Our target was YlqC, a KH domain RNA binding protein from Cyanophyceae.

Target sequence: MKSATPDYAGLIRFLVQPFLETPDALRVDCEVLANGSRIWIRMAFEGTDKGRVFGRGGRNVQAIRSAIEGVAASVGQTVSLDIYGSGQNRDNDEDRPPRTTRSSPRPDAPKRPTKN

Starting antibody Fv, with the heavy chain (HC) and light chain (LC) each numbered sequentially: VH: QVQLVQSGAEVKKPGASVKVSCKASGYVFTLYGINWVRQATGQGLEWMGGMDLVRGKTGYAQKFQGRVTMTTNTAISTAYMELSSLRSEDTAVYYCVRLLFNRDGGGYIQPLDPWGQGTLVTVSS VL: QSVLTQPPSASGTPGQRVTISCSGSSSYMGRVIISWYQQLPGTAPKLLIYSDDERASGVPDRFSGSKSGTSASLAIGGLQSEDEADYYCAAADRRKILVTVFGGGTRLTVL

Structure prediction before any mutation:
Amino acid sequence: MKSATPDYAGLIRFLVQPFLETPDALRVDCEVLANGSRIWIRMAFEGTDKGRVFGRGGRNVQAIRSAIEGVAASVGQTVSLDIYGSGQNRDNDEDRPPRTTRSSPRPDAPKRPTKN
Amino acid sequence: QVQLVQSGAEVKKPGASVKVSCKASGYVFTLYGINWVRQATGQGLEWMGGMDLVRGKTGYAQKFQGRVTMTTNTAISTAYMELSSLRSEDTAVYYCVRLLFNRDGGGYIQPLDPWGQGTLVTVSS
Amino acid sequence: QSVLTQPPSASGTPGQRVTISCSGSSSYMGRVIISWYQQLPGTAPKLLIYSDDERASGVPDRFSGSKSGTSASLAIGGLQSEDEADYYCAAADRRKILVTVFGGGTRLTVL
């Protein structure tokens, strides 16, 4: 049995697809780091599926991370799961209201919608 | 195998434009970023701009703002950099490079890997 | 000042340990994450170190990175003739994920 790296992308698809109204938008990729001992997993899906994938209080995502981590531990690997949904990546500091810079000159910054 | 392959060398006159292509393979193109970096002969590396393909965000270095446009064709996993109003000091090797980033920036910003092979652009009258 | 400063040159003999520095203001260095690249003559740069001190895949463990205060360092132990190259540090600001600032580069000569 050589370098038996689990099919993390397949596992992610299996765990996540039941939550998706737009399964064709699911993208998953894995990067192998630290000479094979660390796996970095990225996934993205349609932003309107975010609430279903995360679940109340994020408990679905926590369960998904736990499952992936358990599989990784069984083969001596560690995993990092990065999850992207449109609208969840806050450009936090760029979009955070710099209230102190009420910028005397920045009266009506159009656009920046709403929240932090 | 993760790979970026760029278009061939170009010779241009001052005032013209150049468009360099960068075809990606071996990974899911839209889950990463693409940066463009140039290097004049015997000089250091200079970041020109980049794209976050997951969030659809593009940023240019101030020096190139107004002269550079970066685009993609995701159907063929190809990035493009177009530089207009060329001057002799734009003579350089132009690299595309994959940006491995952390989505929220909370852990760490990922490095540039892999690099394309480079495209020499020569601007001479 | 966001400029990263590297010595323009460094040298060593085979088997020695060489360190290449990369310096900036303490506020800048506290905000950024450092990576290191090797550029052999006539080739594209190659990633050596990311996240301040993590080796990229396939990079020998004689290459190491560190960062503290106003400075980051690339150390090369057991110097070999094929290590003769240009070495660049680069900084990424966590709040500007697309932006990369490069040091001026250090030309390493193996005597």

Every structure and outcome here came from computed predictions, not from measurements of affinity.

We began with HC Val28 to Arg and HC Gln110 to Met, and the modelled complex seemed far more loosely bound. HC Val28 had rested against target Asp29 and made a backbone hydrogen bond to it. Arginine kept both and reached target Arg27, but it also put a positive charge near target Arg13. Position 110 had no lasting contact either way. Repulsion may have contributed, though the pair could not be separated. The starting design remained the baseline, our best so far.

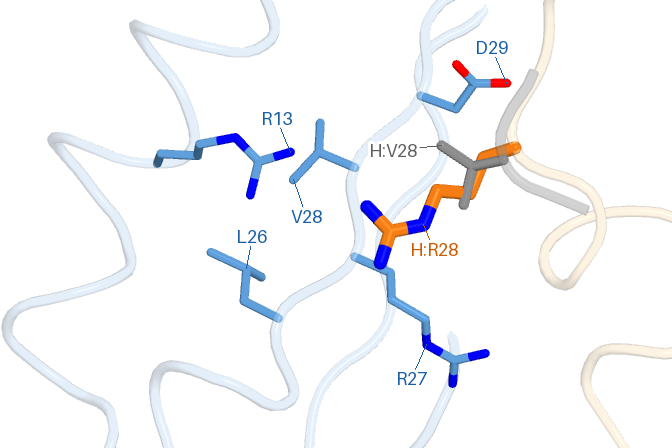
HC Val28 to Arg near target Arg13, Arg27 and Asp29, with the old side chain gray, the new one orange and target residues blue. Only one of the repeated predictions is pictured each time, with dashes for its possible hydrogen bonds; the text counts only contacts that most of the models share.

Applied to this binder, HC Leu100 to Asp was predicted to be highly detrimental to binding. The leucine, in CDR-H3, had only grazed target Arg42. Aspartate formed a salt bridge with that arginine but also sat close to target Glu31, and the antibody docked differently. With both charges nearby, an acid probably paid more in repulsion and lost hydration than it earned.

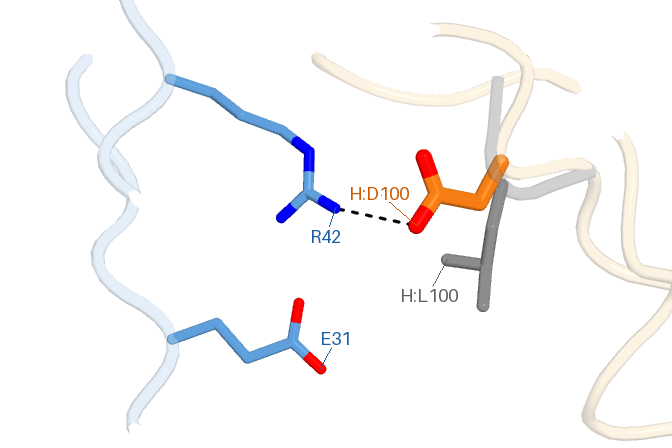
HC Leu100 to Asp beside target Glu31 and Arg42, with the old binder overlaid on the new pose.

The candidate with HC Val28 to Asn and HC Phe101 to Glu showed greatly reduced predicted binding. Asparagine preserved the contacts with target Asp29. Glutamate kept the backbone hydrogen bond to target Arg42 but lost the phenyl ring's contact with target Tyr84. New contacts elsewhere, including a salt bridge from HC Asp104 to target Arg65, did not compensate. Losing the ring was a plausible cause, but not an isolated one.

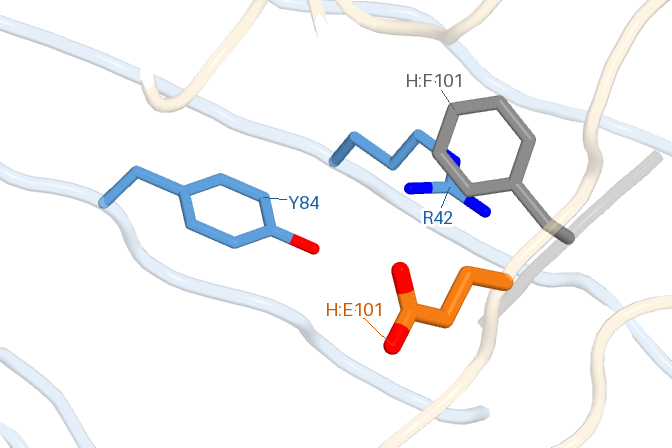
HC Phe101 to Glu, with target Arg42 and Tyr84.

With HC Thr30 to Gln and HC Tyr32 to Gln, both in CDR-H1, the predicted complex seemed much looser. The threonine had hydrogen bonded to target Arg27, whereas glutamine hardly reached it. The tyrosine had lain against target Asp29 and Arg42 and hydrogen bonded to both. Its replacement kept only the bond to Asp29, suggesting that a flexible amide was a poor stand-in for the broad ring.

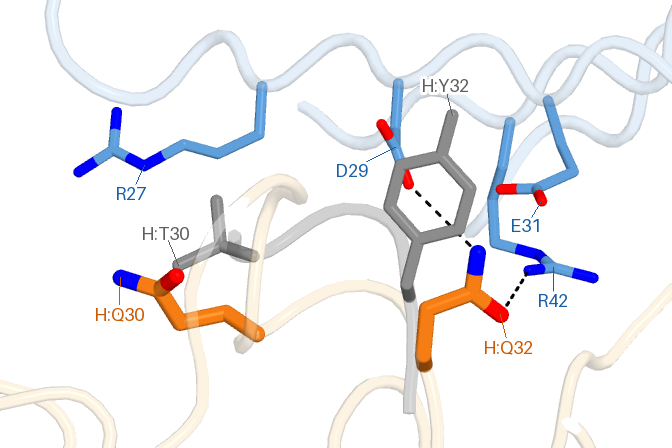
HC Thr30 to Gln and HC Tyr32 to Gln, with target Arg27, Asp29, Glu31 and Arg42.

Pairing HC Tyr32 to Gln with LC Ser57 to Thr was predicted to be very harmful to binding. HC Gln32 again held only target Asp29, while HC Val28 lost its backbone bond there and HC Leu31 lost contact with target Arg42. The LC serine had brushed target Leu33, and threonine skimmed the stretch from target Val32 to Asn35. Suspicion fell on the substitution shared with the previous candidate.

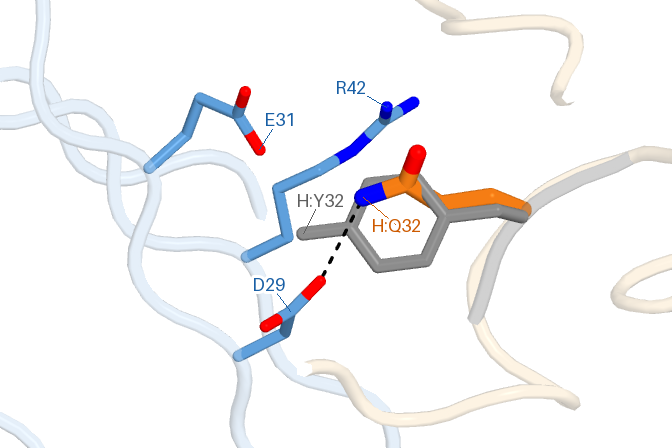
HC Tyr32 to Gln near target Asp29, Glu31 and Arg42, with the old binder overlaid on the new pose.

The HC Arg103 to Met variant showed improved binding in the prediction. This CDR-H3 arginine had made only glancing contact with target Asp82 and Ile83. Methionine settled against target Arg42, Asp82 and Tyr84, with a backbone hydrogen bond to Asp82. As the antibody adjusted, HC Tyr32 bonded to target Glu31, and HC Leu100 met target Glu31 and Trp40. Removing a positive charge near target Arg42 may have let the loop sit closer. This became the baseline.

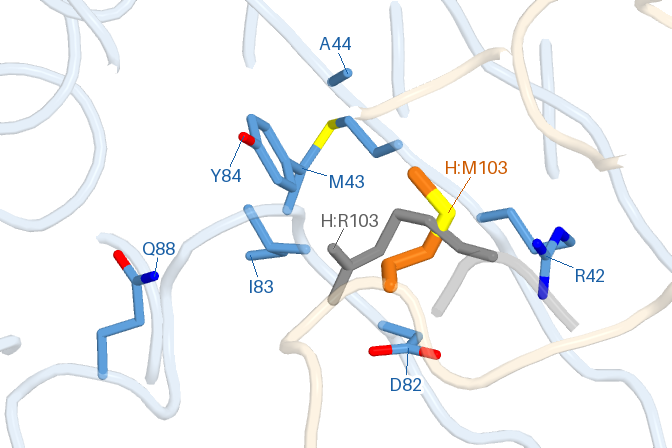
HC Arg103 to Met among target residues including Arg42, Asp82 and Tyr84.

With HC Val28 to Glu and HC Leu31 to Asp added, the complex was predicted to be far more loosely bound. No reliable docking emerged, so we could reason only from the baseline. There, HC Leu31 lay across target Arg27, Val28, Asp29 and Arg42, and HC Val28 also touched Asp29. Placing acids beside that aspartate, at the expense of hydrophobic contact, was probably costly.

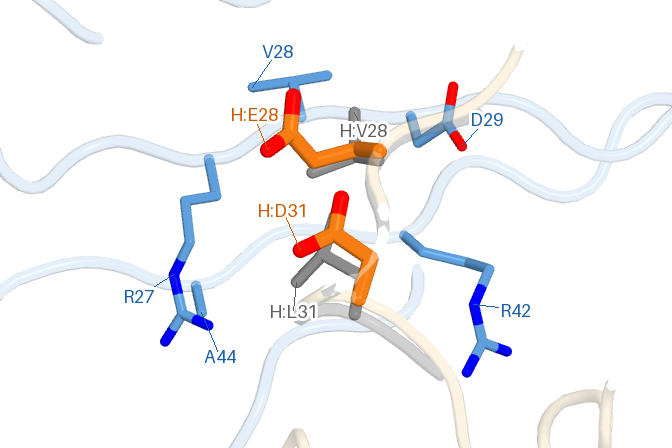
HC Val28 to Glu and HC Leu31 to Asp, overlaid on the baseline pose near target Arg27, Val28, Asp29 and Arg42.

Applied together, HC Gly59 to Asp and HC Arg98 to Ser were predicted to be severely detrimental to binding. Again the antibody could not be placed with confidence. The glycine, in CDR-H2, had made no persistent contact, but the arginine had formed a salt bridge with target Glu31. Serine could supply neither its reach nor its charge, although an effect of the new aspartate remained possible.

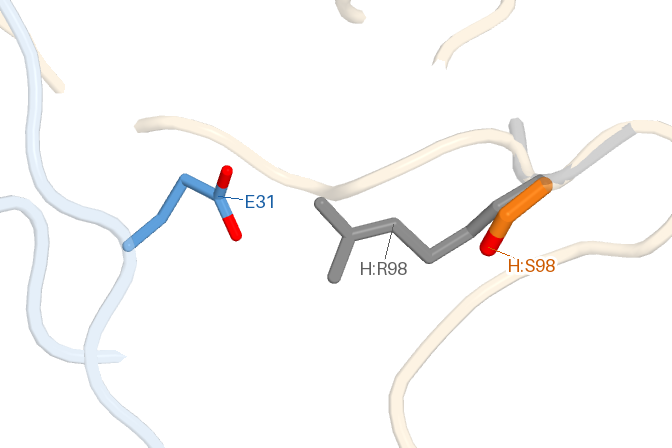
HC Arg98 to Ser, overlaid on the baseline pose beside target Glu31.

The candidate carrying HC Leu31 to Gln and HC Phe101 to Leu showed sharply reduced predicted binding, with no trustworthy arrangement of the complex. It made the well-embedded HC Leu31 polar and removed the ring from a residue whose backbone bonded to target Arg42. Even an uncharged replacement might have disturbed the fit at position 31, but either substitution could have been responsible.

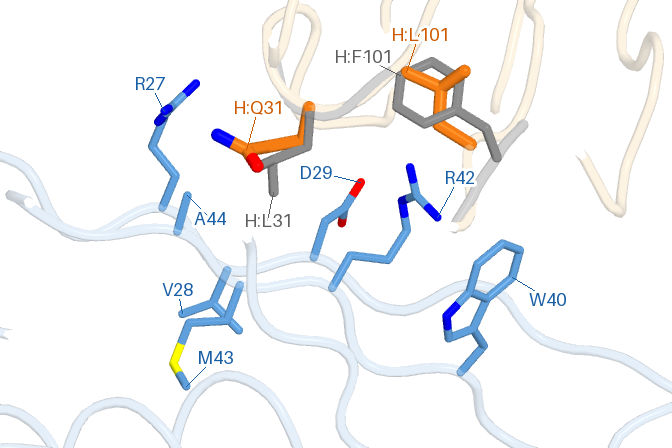
HC Leu31 to Gln and HC Phe101 to Leu, overlaid on the baseline pose near target Arg27, Asp29, Trp40 and Arg42.

With LC Leu98 to Asn, the modelled complex seemed about as tightly bound as before. Neither side chain at this CDR-L3 position engaged the target consistently, which probably explained the tolerance. The baseline kept its leucine.

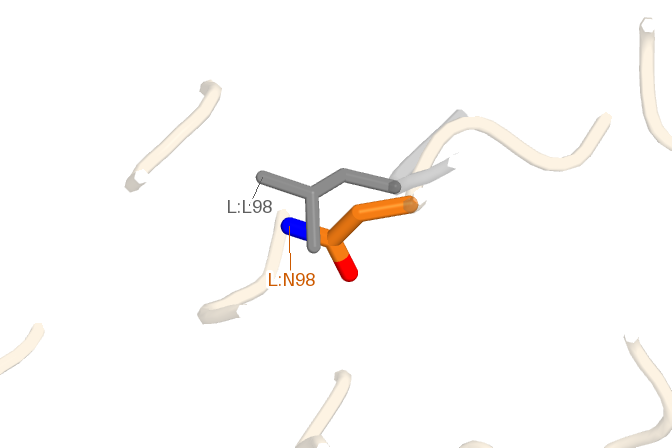
LC Leu98 to Asn, with the old binder overlaid on the new pose and no target residue close enough to draw.

The combination of HC Val28 to Ile and HC Phe101 to Ile was predicted to weaken binding greatly. HC Ile28 touched target Arg27 and Asp29 but lacked valine's backbone hydrogen bond to Asp29. HC Ile101 retained the backbone bond to target Arg42, while neighboring HC Leu100 lost contact with target Glu31. Staying hydrophobic was apparently not enough, and shape may have mattered at either site.

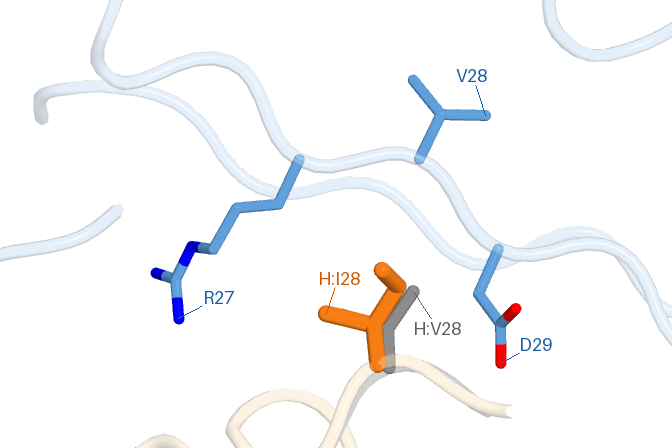
HC Val28 to Ile beside target Arg27, Val28 and Asp29, with the old binder overlaid on the new pose.

The HC Arg98 to Asn variant showed much weaker predicted binding and no dependable docking. This time the arginine was changed alone, and a short, neutral amide could not replace its salt bridge to target Glu31. The baseline also held HC Asp113 near that glutamate, so the arginine may have been offsetting repulsion between the acids as well.

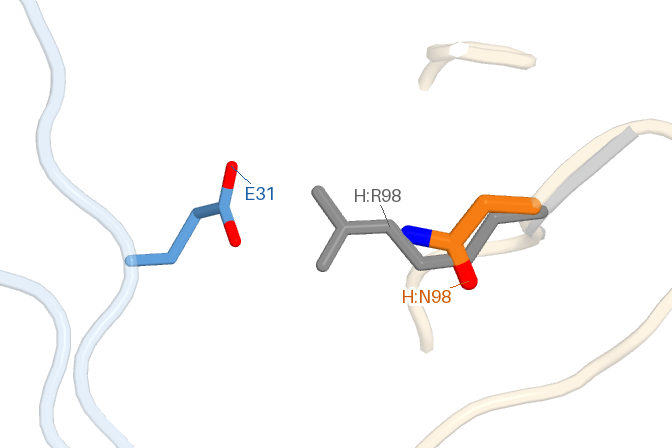
HC Arg98 to Asn, overlaid on the baseline pose beside target Glu31.

With HC Tyr32 to Leu, the predicted complex seemed far less tightly bound. Leucine still touched target Arg42 but gave up tyrosine's contact with target Asp29 and its hydrogen bonds to Asp29 and Glu31. HC Leu31 and HC Phe101 also lost their backbone bonds to target Arg42, and HC Arg98 came near that like charge. Taken with the glutamine candidates, this suggested a need for both ring and hydroxyl.

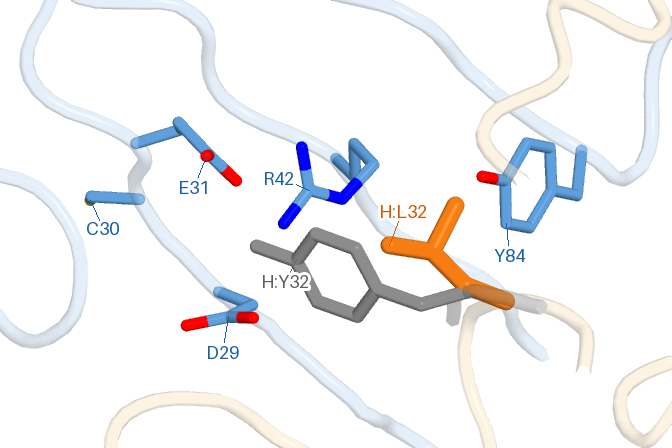
HC Tyr32 to Leu, with target residues including Asp29, Glu31 and Arg42.

Applied to the baseline, HC Thr30 to Ile with LC Tyr50 to Trp was predicted to be detrimental to binding, though less drastically. Isoleucine leaned on target Arg27 without threonine's hydrogen bonds. In the LC framework, tyrosine's faint contacts with target Leu33, Ala34 and Arg38 gave way to an equally faint one with target Trp40. These changes did not reveal which substitution was responsible, and neither was kept.

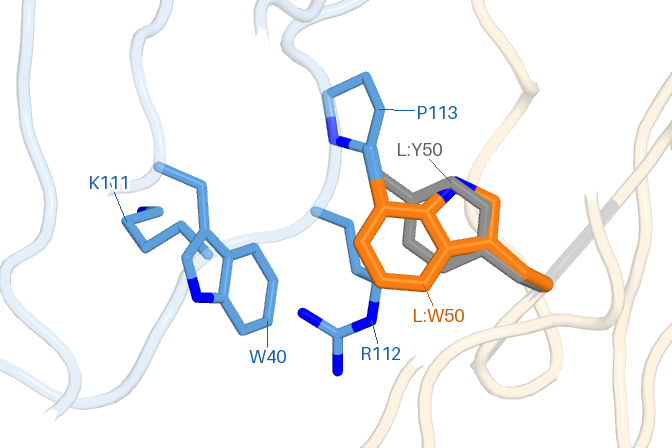
LC Tyr50 to Trp, with target Trp40, Lys111, Arg112 and Pro113 and the old binder overlaid on the new pose.

The candidate with HC Phe101 to Trp and HC Pro111 to Phe showed improved predicted binding. Tryptophan kept the backbone bond to target Arg42, lay against that residue and hydrogen bonded to target Tyr84. Phenylalanine reached target Trp40, where proline had made no regular contact. HC Asn102 gained contacts with target Trp40 and Ser80, although HC Tyr32 lost its bond to target Glu31 and HC Met103 its packing against target Arg42 and Asp82. Broad rings plausibly suited these flat arginine and tryptophan side chains. Both substitutions entered the baseline and shared the credit.

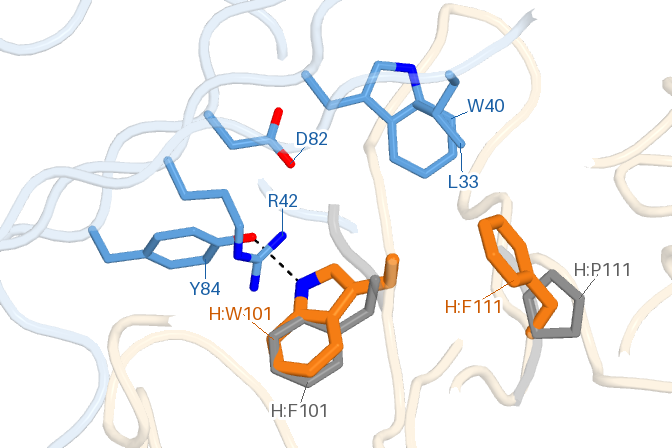
HC Phe101 to Trp and HC Pro111 to Phe near target Trp40, Arg42 and Tyr84, with the old binder overlaid on the new pose.

With HC Thr30 to Ile and HC Met103 to Glu, the modelled complex seemed about as tightly bound as the baseline. Isoleucine again touched target Arg27 without hydrogen bonding, and HC Val28 gained contact there. Glutamate lost methionine's contact with target Pro97 but kept the backbone bond to target Asp82. Unless their effects cancelled, neither original side chain was essential in this setting. The baseline stood.

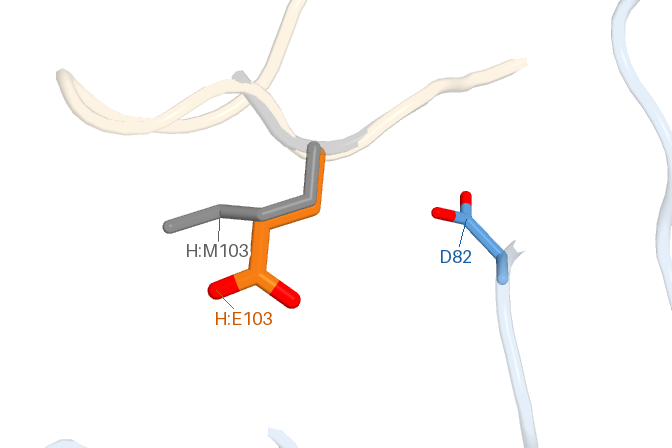
HC Met103 to Glu beside target Asp82, with the old binder overlaid on the new pose.

The best design therefore carried HC Phe101 to Trp, HC Arg103 to Met and HC Pro111 to Phe. It was predicted to bind far better than the start, with a confidently modelled interface.

Final sequence: VH: QVQLVQSGAEVKKPGASVKVSCKASGYVFTLYGINWVRQATGQGLEWMGGMDLVRGKTGYAQKFQGRVTMTTNTAISTAYMELSSLRSEDTAVYYCVRLLWNMDGGGYIQFLDPWGQGTLVTVSS VL: QSVLTQPPSASGTPGQRVTISCSGSSSYMGRVIISWYQQLPGTAPKLLIYSDDERASGVPDRFSGSKSGTSASLAIGGLQSEDEADYYCAAADRRKILVTVFGGGTRLTVL

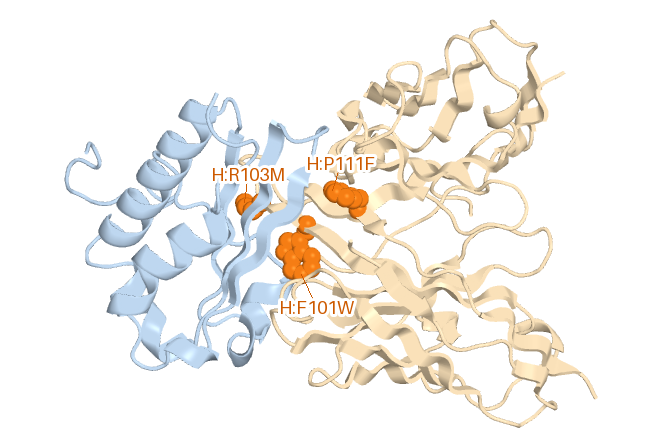
The whole final complex, with the target pale blue, the binder pale orange and side chains that differ from the start as orange spheres.

So what did this target want? The predictions favored a binder covering its strands with CDR-H1 and CDR-H3. Around target Arg27, Asp29 and Arg42, that meant a compact valine at HC 28 and a hydrophobic leucine at HC 31, though both were tested only in pairs. Single substitutions gave firmer support for tyrosine at HC 32, a positively charged arginine at HC 98 facing target Glu31, and leucine over aspartate at HC 100.

Against target Trp40, Arg42 and Tyr84, the predictions favored aromatic rings, with tryptophan at HC 101 and phenylalanine at HC 111 taken together. HC 103 did better as methionine than arginine, and its backbone bond to target Asp82 may have mattered more than any particular side chain. HC 30 and LC 98 appeared more forgiving.

The changes to avoid, by these predictions, were removing the charge at HC 98, giving up the rings at HC 32 or 101, making HC 31 polar, and placing a new charge beside a like charge on the target, even where it also offered a salt bridge.